The surface covered by this binder lay mostly along the loops of a pentapeptide repeat-containing protein from Cyanobacteriota, where an exposed tryptophan and a leucine sat among small, polar and charged residues. The binder was an 82-residue minibinder with three helices. All structures described here were computer models, and all effects on binding were predicted from them, not measured.

The target sequence, possibly one domain of a larger protein: MDAKEILGLYATGQRNFRLKDLKNLVLSHATLNGADFTGANLSGCDLSYSDLTNANLNWTNLKGSNLTGAHMRGAKMPDGRIHNDRMESANYLGT

The starting binder: MPPLNPEERELWYRLARIFAEAIGEFVEKNLGGNPEKLTLESIKKLAEVFKKMADKYDDKSKRIALRVSSDLIRDLREAVEP

Folding the sequences together gives this model.
């Protein structure tokens, strides 16, 4: 699945992207709020300045992804609990 | 369910990353890197792998590892079935 496909599906109301193979996609500035990425492979993705508010990123592979400037308030992270300010400021997933 | 204290939360996060990496390796070696190919049978095999991994930890770490494993397996089952 490429970036145009995921964004097109999102625009039609799709929110379930669980277990998707989405590695190495360019999704900068994307609108993905509330999307469920549980268990998806997001490695190497450019998610900079994207809207990921309330997204579910539990159990995702985020290695090498870029989250600079992403809005992540309310998102579920790998530890199962979300602290918007702490997660955003820490940016400790290596992006 | 009682909240984790800060030390338990740090341990949870570290174990969650280790177990997520184990899923990634399983998916890469057995499913061509495509997590869409996970099945309930694959998840049963992962549960056995996680149990063996948890058994290598001492008492305190093992309890947290088993809880991480339980939550992870539940989430994978839900993700396979809509």
């Amino acid at each position: 699945m490429d970036a145009k496909e995921i964004l097109g599906l999102y625009a039609t109301g799709q929110r379930n992207f669980r277990l998707k193979d989405l590695k190495n996609l360019v999704l900068s500035h994307a609108t993905l709020n509330g999307a469920d990425f549980t268990g998806a492979n997001l490695s190497g993705c450019d998610l900079s300045y994207s809207d990921l508010t309330n997204a579910n990123l539990n159990w995702t592979n985020l290695k090498g992804s870029n989250l600079t400037g992403a809005h992540m308030r309310g998102a579920k992270m790998p530890d199962g609990r979300i602290h918007n300010d702490r997660m955003e400021s820490a940016n400790y997933l290596g992006t | 369910m009682p909240p984790l204290n800060p030390e338990e939360r740090e341990l949870w996060y570290r174990l969650a990353r280790i177990f997520a990496e184990a899923i990634g390796e399983f998916v890469e070696k057995n499913l061509g890197g495509n997590p869409e190919k996970l099945t309930l049978e694959s998840i049963k095999k992962l549960a056995e792998v996680f149990k063996k991994m948890a058994d290598k930890y001492d008492d305190k770490s093992k309890r947290i590892a088993l809880r991480v494993s339980s939550d992870l397996i539940r989430d994978l089952r839900e993700a396979v079935e809509p």

At the start, the binder's Ala16 in helix 1 and its Val68, Leu72 and Asp75 in helix 3 gathered around target Trp59. Binder Trp12 and Tyr13 reached target Asp79, while the loop carrying Pro35 and Glu36 lay along the target's Leu19, Lys20 and Asp21. This sequence was the first working design. Each mutant was made from the working design of the moment and replaced it only if predicted to bind better.

Y13H+P35Q was disfavored by the calculation. In helix 1, Tyr13 had rested against target Asp79, Tyr92 and Leu93, but the smaller histidine reached only Asp79. In the loop, Gln35 hydrogen-bonded to the backbone of target Leu19 and Lys20, yet it left Asp21, and neighboring Glu36 lost its backbone bond to Leu19. Either mutation could have been responsible.

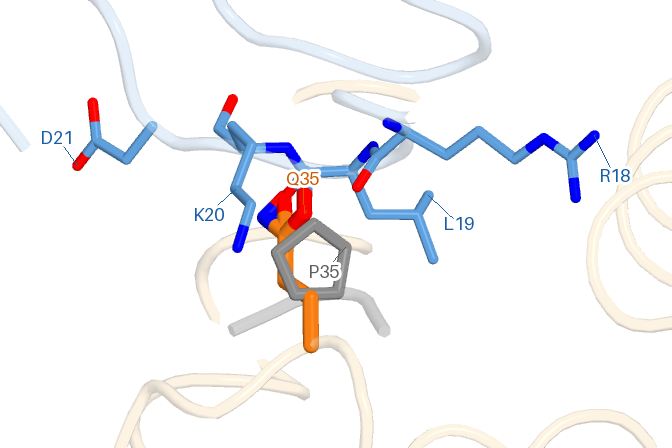
P35Q beside target Leu19, Lys20 and Asp21 (blue), with the old side chain in gray, the new one in orange and the old binder laid onto the new pose. Throughout, dashed lines are the polar contacts of just the one model drawn; the text follows the consensus of the predictions, so the two can differ.

D71Q+D75N was predicted to bind far worse. Binder Asp75 had hydrogen-bonded to target Asn58 and Trp59, while Asp71 had only grazed Trp59. With both helix 3 acids turned into neutral amides, the binder could not be placed reliably. Weakened bonding at position 75 was a plausible cause, though the mutations were not separated.

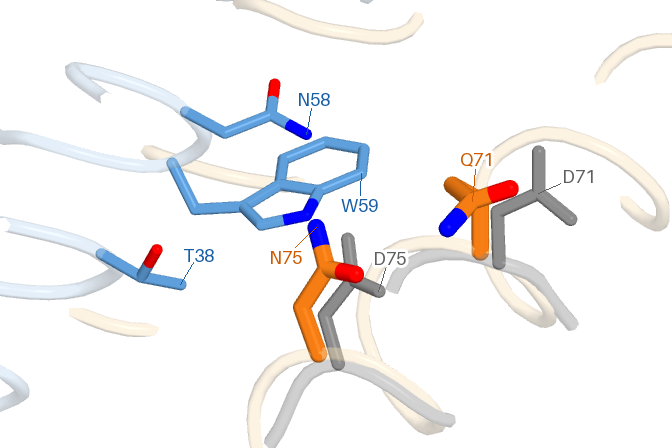
D71Q+D75N laid onto the earlier design's pose, near target Thr38, Asn58 and Trp59.

G24W was predicted to boost binding. The glycine in helix 1 had made no lasting contact, whereas tryptophan spread across target Gly39, Ala40, Asn41, Thr60 and Asn61 and hydrogen-bonded to the backbone of Trp59. Small residues leave a loop's backbone accessible, which probably let the broad, flat ring settle there. This mutant became the working design.

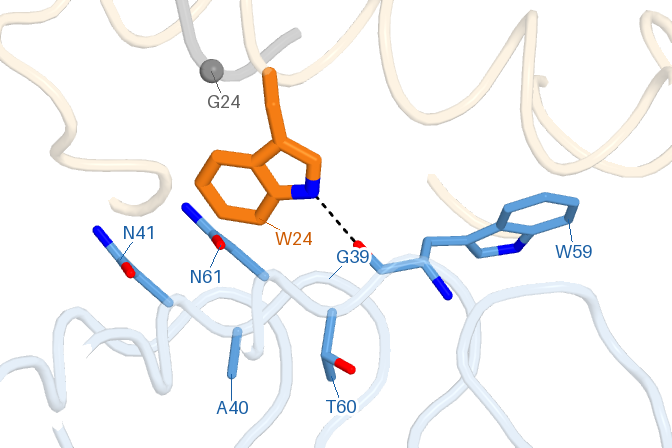
G24W with target Gly39, Ala40, Asn41, Trp59, Thr60 and Asn61.

For A16Y+P35Y, the predicted effect was strongly negative. Binder Ala16 had fitted against target Trp59 and Asp79, and Pro35 against Leu19, Asp21 and Asn41. No trustworthy arrangement emerged for the mutant, so its contacts were unknown. A bulky tyrosine may have crowded either site, and removing proline may have loosened the loop.

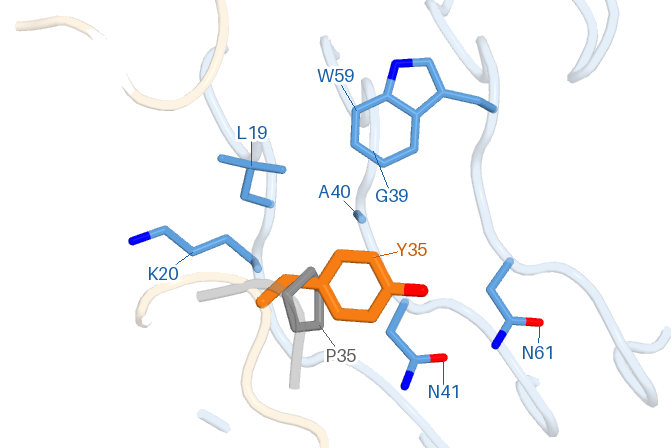
P35Y near target Leu19, Lys20 and Asn41.

E28V was predicted to diminish binding. Glu28 in helix 1 had merely brushed target Asn61, and valine made no consistent contact. Elsewhere, the binder lost the Arg17 salt bridge to Asp79, the Trp24 contact with Gly39 and the Gly33 backbone bond to Asn41. Valine suits helices less well than glutamate, so the effect may have passed through the binder's own shape.

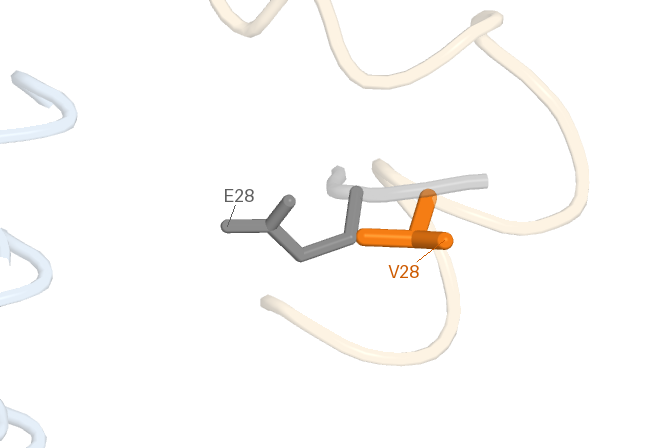
E28V, with the old binder laid onto the new pose and no target residue near enough to draw.

The calculation disfavored N34H. Asn34 in the binder's loop had leaned on target Asp21, but histidine found no stable partner and the binder shifted. Its Trp24 moved toward target Leu19, Lys20 and Asp21, giving up Gly39 and the bond to Trp59, and its Arg17 lost the salt bridge to Asp79. The ring appeared to fit this loop poorly.

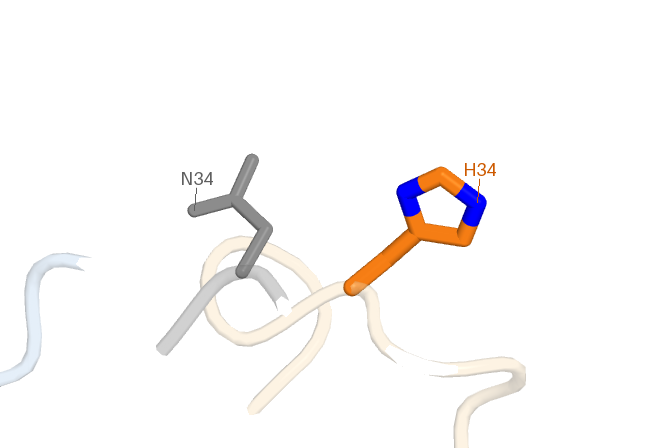
N34H, with the old binder superimposed on the new pose and no target residue in range.

P35Y+L72M was predicted to be very harmful. Binder Pro35 had nestled among target Leu19, Asp21 and Asn41, and Leu72 had touched Trp59, but the mutant gave no dependable model of the complex. P35Y had now appeared in two such mutants, casting suspicion on the exchange of a compact, rigid proline for a large aromatic residue.

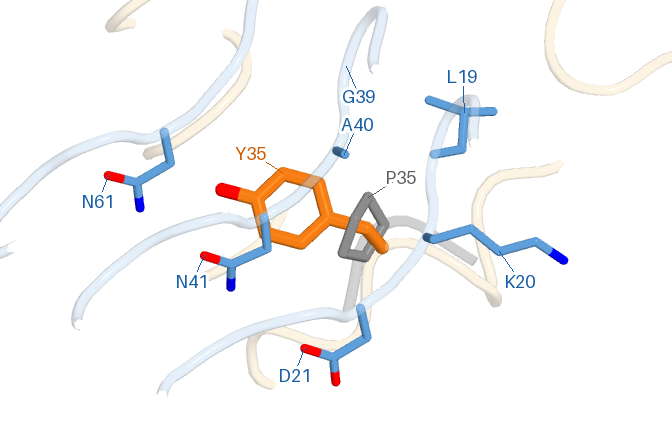
P35Y laid onto the earlier design's pose, beside target Leu19, Asp21 and Asn41.

L72M+P82Q was favored by the calculation. Flexible Met72 kept helix 3 against target Trp59, and Gln82 at the binder's end hydrogen-bonded to target Arg18, where proline had made no regular contact. Either could have supplied the gain, which came although binder Ala16 and Ala20 drew away from Trp59. The result also pointed to P35Y as the likelier problem in the previous pair. Both L72M and P82Q entered the working design.

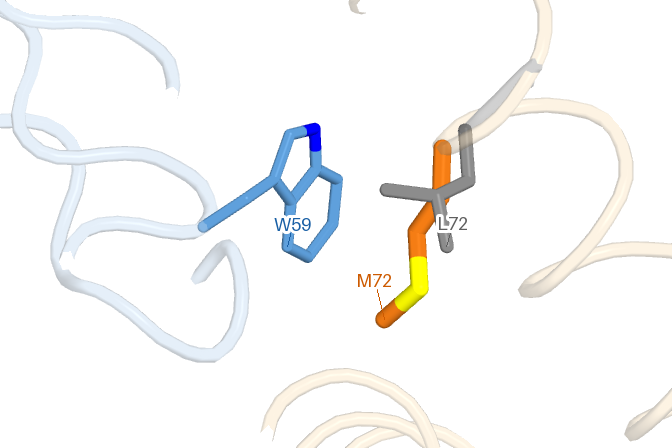
L72M beside target Trp59.

Y13Q was predicted to be harmless but no improvement, and it was not kept. By now binder Tyr13 lay against target Arg81, and glutamine did the same, although the salt bridge from binder Glu10 to Arg81 disappeared. An aromatic ring seemed unnecessary for this contact.

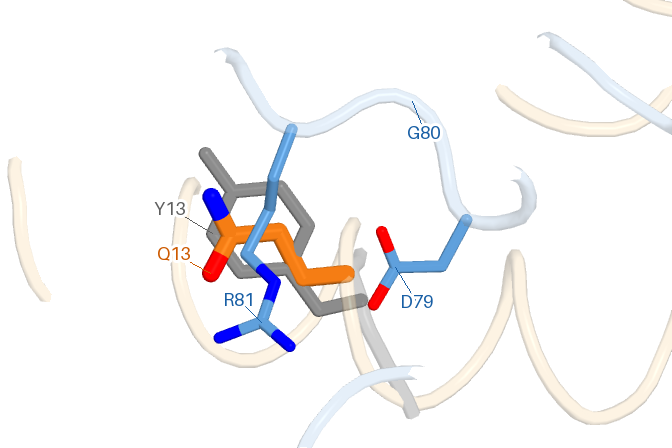
Y13Q with target Asp79, Gly80 and Arg81.

Y13W+M72F was predicted to diminish binding sharply. Both positions kept their target partners, Arg81 and Trp59 respectively, and binder Trp12 gained a bond to the backbone of Asp79. However, binder Asp75 lost its hydrogen bond to Trp59, and Glu10 its salt bridge. Since Y13Q had shed that bridge without penalty, disturbance around Trp59 was the more plausible explanation, though neither mutation was tested alone.

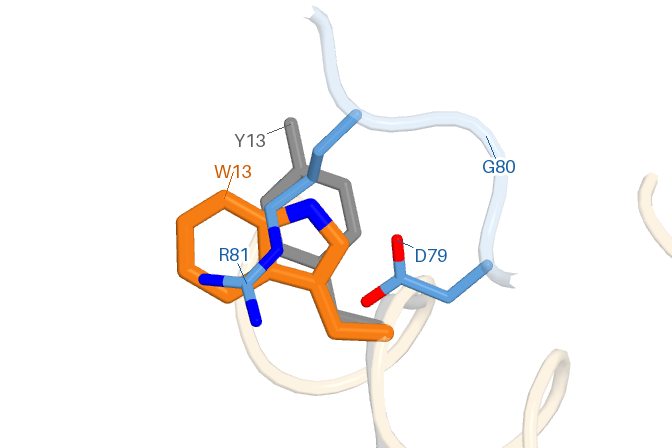
Y13W with target Asp79, Gly80 and Arg81.

The predicted effect of N34L+V80A was strongly negative. Position 80 in helix 3 only skimmed target Leu19 before and after, but Leu34 lost the loop's contact with target Asp21. The binder shifted, its Trp24 let go of Gly39 and the Trp59 backbone, and its Arg9 came near the similarly charged target Arg81. The resemblance to N34H suggested that position 34 was involved.

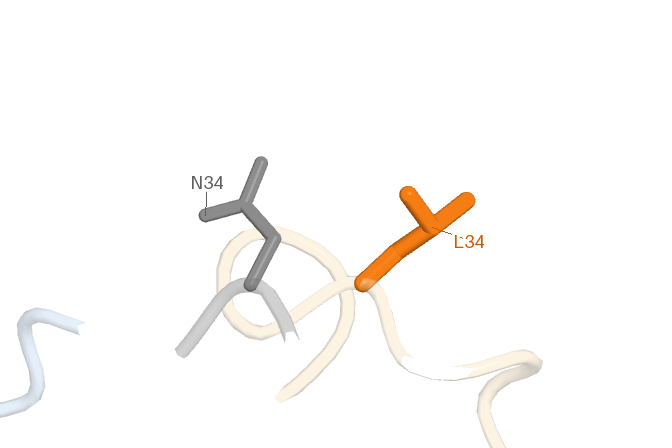
N34L, with the old binder overlaid on the new pose and no target residue close enough to show.

A20T was predicted to be helpful. Ala20 in helix 1 had scarcely reached target Pro78, whereas threonine hydrogen-bonded to that residue's backbone and pressed against Trp59. With both a hydroxyl and a methyl group, threonine seemed well matched to a small gap bordered by polar backbone and an aromatic ring. It joined the working design.

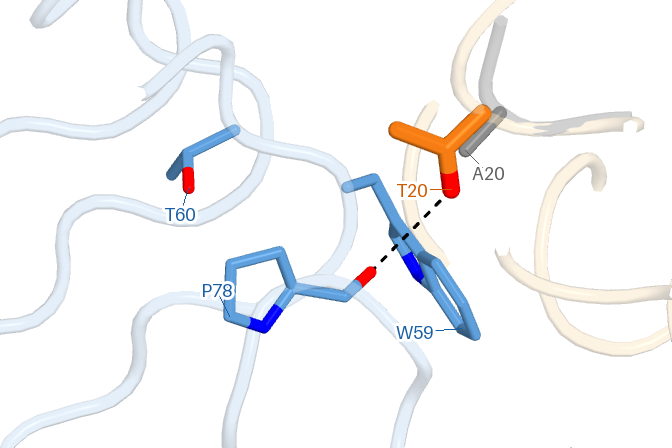
A20T with target Trp59, Thr60 and Pro78.

M1S+I23F was predicted to bind better. Position 1 made no sustained contact in either form, and Phe23 in helix 1 only grazed target Gly39 and Trp59, much as isoleucine had grazed Trp59. Binder Val68 gained contact with Trp59, but the hydrogen bonds from Thr20 to Pro78 and from Gln82 to Arg18 were lost. These contacts did not readily explain the gain. Both mutations were carried forward.

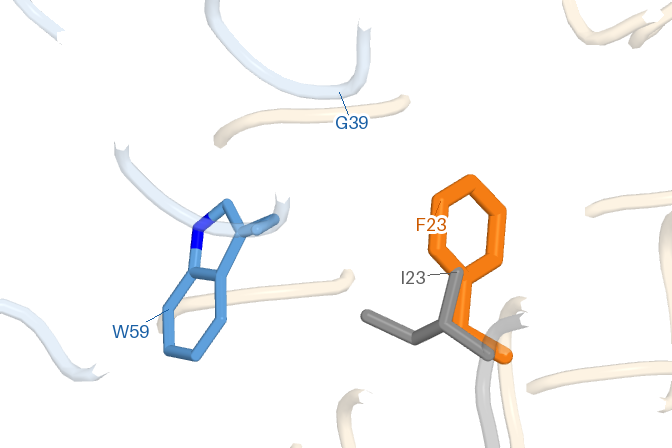
I23F near target Gly39 and Trp59.

W12Y+L38E left predicted binding about the same and was set aside. Binder Trp12 had hydrogen-bonded to the backbone of target Asp79, while tyrosine made only glancing contact. In the loop, Glu38 rested on target Leu19 as leucine had. A renewed contact between binder Ala16 and Trp59 may have offset the missing bond.

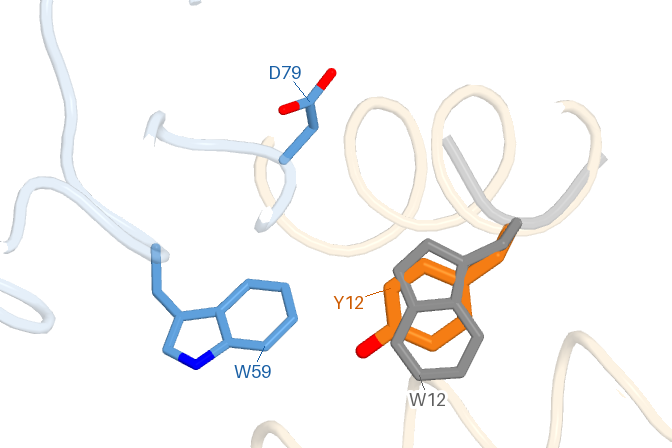
W12Y near target Trp59 and Asp79.

The calculation was indifferent to E10L, so the working design kept its glutamate. That helix 1 residue was by then only in faint contact with target Arg81, and leucine had no regular partner. Binder Gln82 regained its bond to target Arg18 with no net benefit.

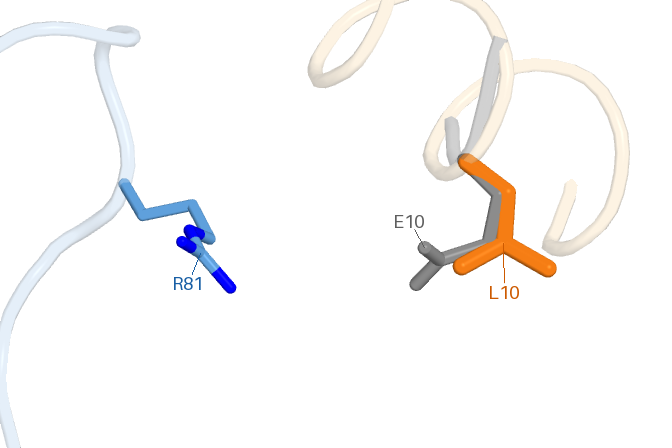
E10L near target Arg81.

N34S had a neutral predicted effect and was not adopted. Serine retained only a trace of the loop's contact with target Asp21, while binder Gln82 picked up a hydrogen bond to target Asn16. Set beside histidine and leucine, it suggested that being small and polar mattered more at position 34 than pressing on Asp21.

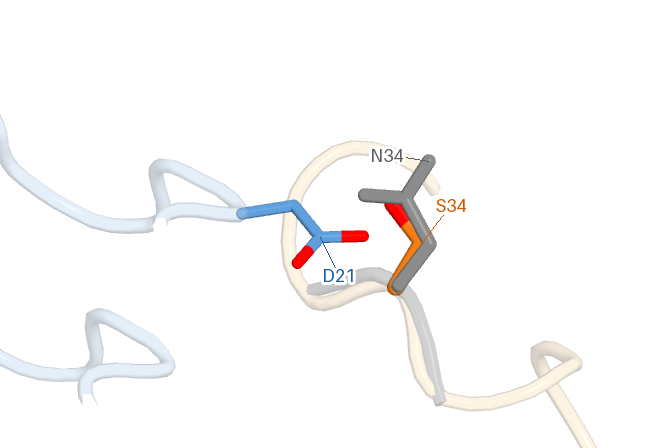
N34S beside target Asp21.

W24F+S42T was predicted to bind about as well as the working design, which stayed unchanged. Phe24 still covered target Ala40, Asn41, Thr60 and Asn61, and binder Phe23 took over Gly39. The hydrogen bond to the Trp59 backbone was gone and the loop contacts rearranged, while position 42 in helix 2 remained off the interface. Aromatic coverage therefore seemed to be the main contribution of position 24.

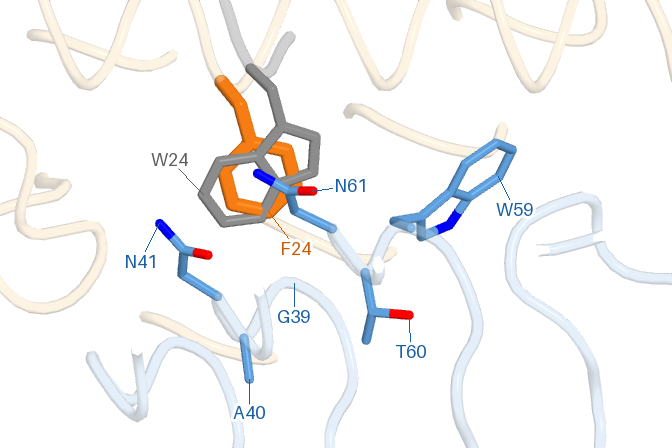
W24F with target Gly39, Ala40, Asn41, Trp59, Thr60 and Asn61.

F23L+N34F was predicted to be harmful. Leu23 touched target Trp59 only lightly, and Phe34 preserved the contact with target Asp21. Nearby, however, binder Glu36 lost its bond to the Asp21 backbone and Leu38 left Leu19. Bulk at position 34 may have distorted the loop, although losing the ring at position 23 could also have contributed.

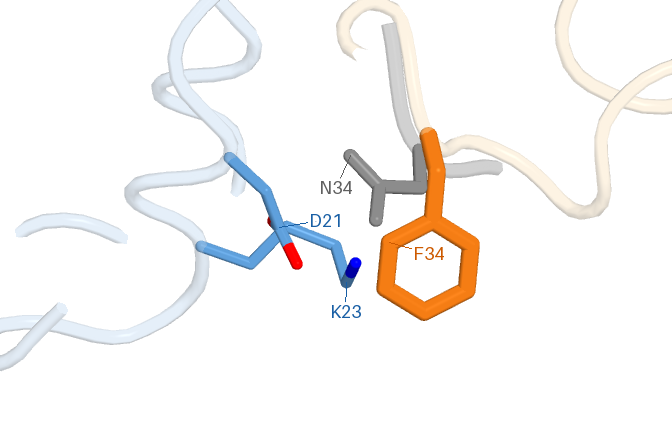
N34F beside target Asp21 and Lys23.

For N34K+E36W, the predicted effect was negative. Trp36 kept the backbone-to-backbone bond with target Leu19 but lost glutamate's contacts with Lys20 and Asp21, and Lys34 found no lasting partner. Binder Gly33 also parted from Asn41, and Pro35 from Asp21. The loop appeared to have lifted partly away, through either mutation or both, and the mutant was not kept.

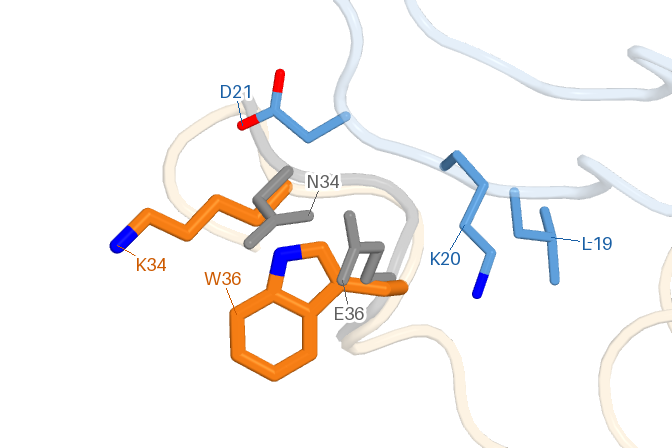
N34K+E36W with target Leu19, Lys20 and Asp21.

The best design overall carried M1S+A20T+I23F+G24W+L72M+P82Q. It was predicted to bind far better than the starting binder, and its interface was modelled with confidence.

Its sequence: SPPLNPEERELWYRLARIFTEAFWEFVEKNLGGNPEKLTLESIKKLAEVFKKMADKYDDKSKRIALRVSSDMIRDLREAVEQ

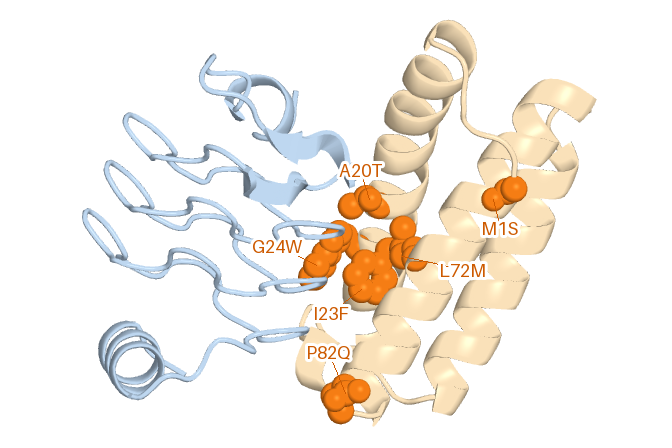
The whole final complex, with the target in pale blue, the binder in pale orange and the side chains that differ from the start as orange spheres.

The predictions favored a binder that surrounded target Trp59 with small or medium side chains and covered the adjoining loops with a flat ring. Thr20, Val68 and Met72 supplied the packing around Trp59, and Asp75 added a hydrogen bond. Position 24 called for an aromatic residue, with tryptophan and phenylalanine faring similarly. Phe23 and Gln82 belonged to favored pairs, but their individual value remained unresolved.

Along target Leu19 to Asp21, the predictions favored a binder loop with a small polar residue at position 34, proline at 35 and glutamate at 36. Positions 10, 12 and 13, facing target Asp79 and Arg81, tolerated some substitution. The clearest things to avoid were valine at position 28 and bulky residues at 34. Evidence from paired mutations also argued against tyrosine at 35, neutralizing Asp71 and Asp75 together, and placing large rings at 16 or 72, close against Trp59.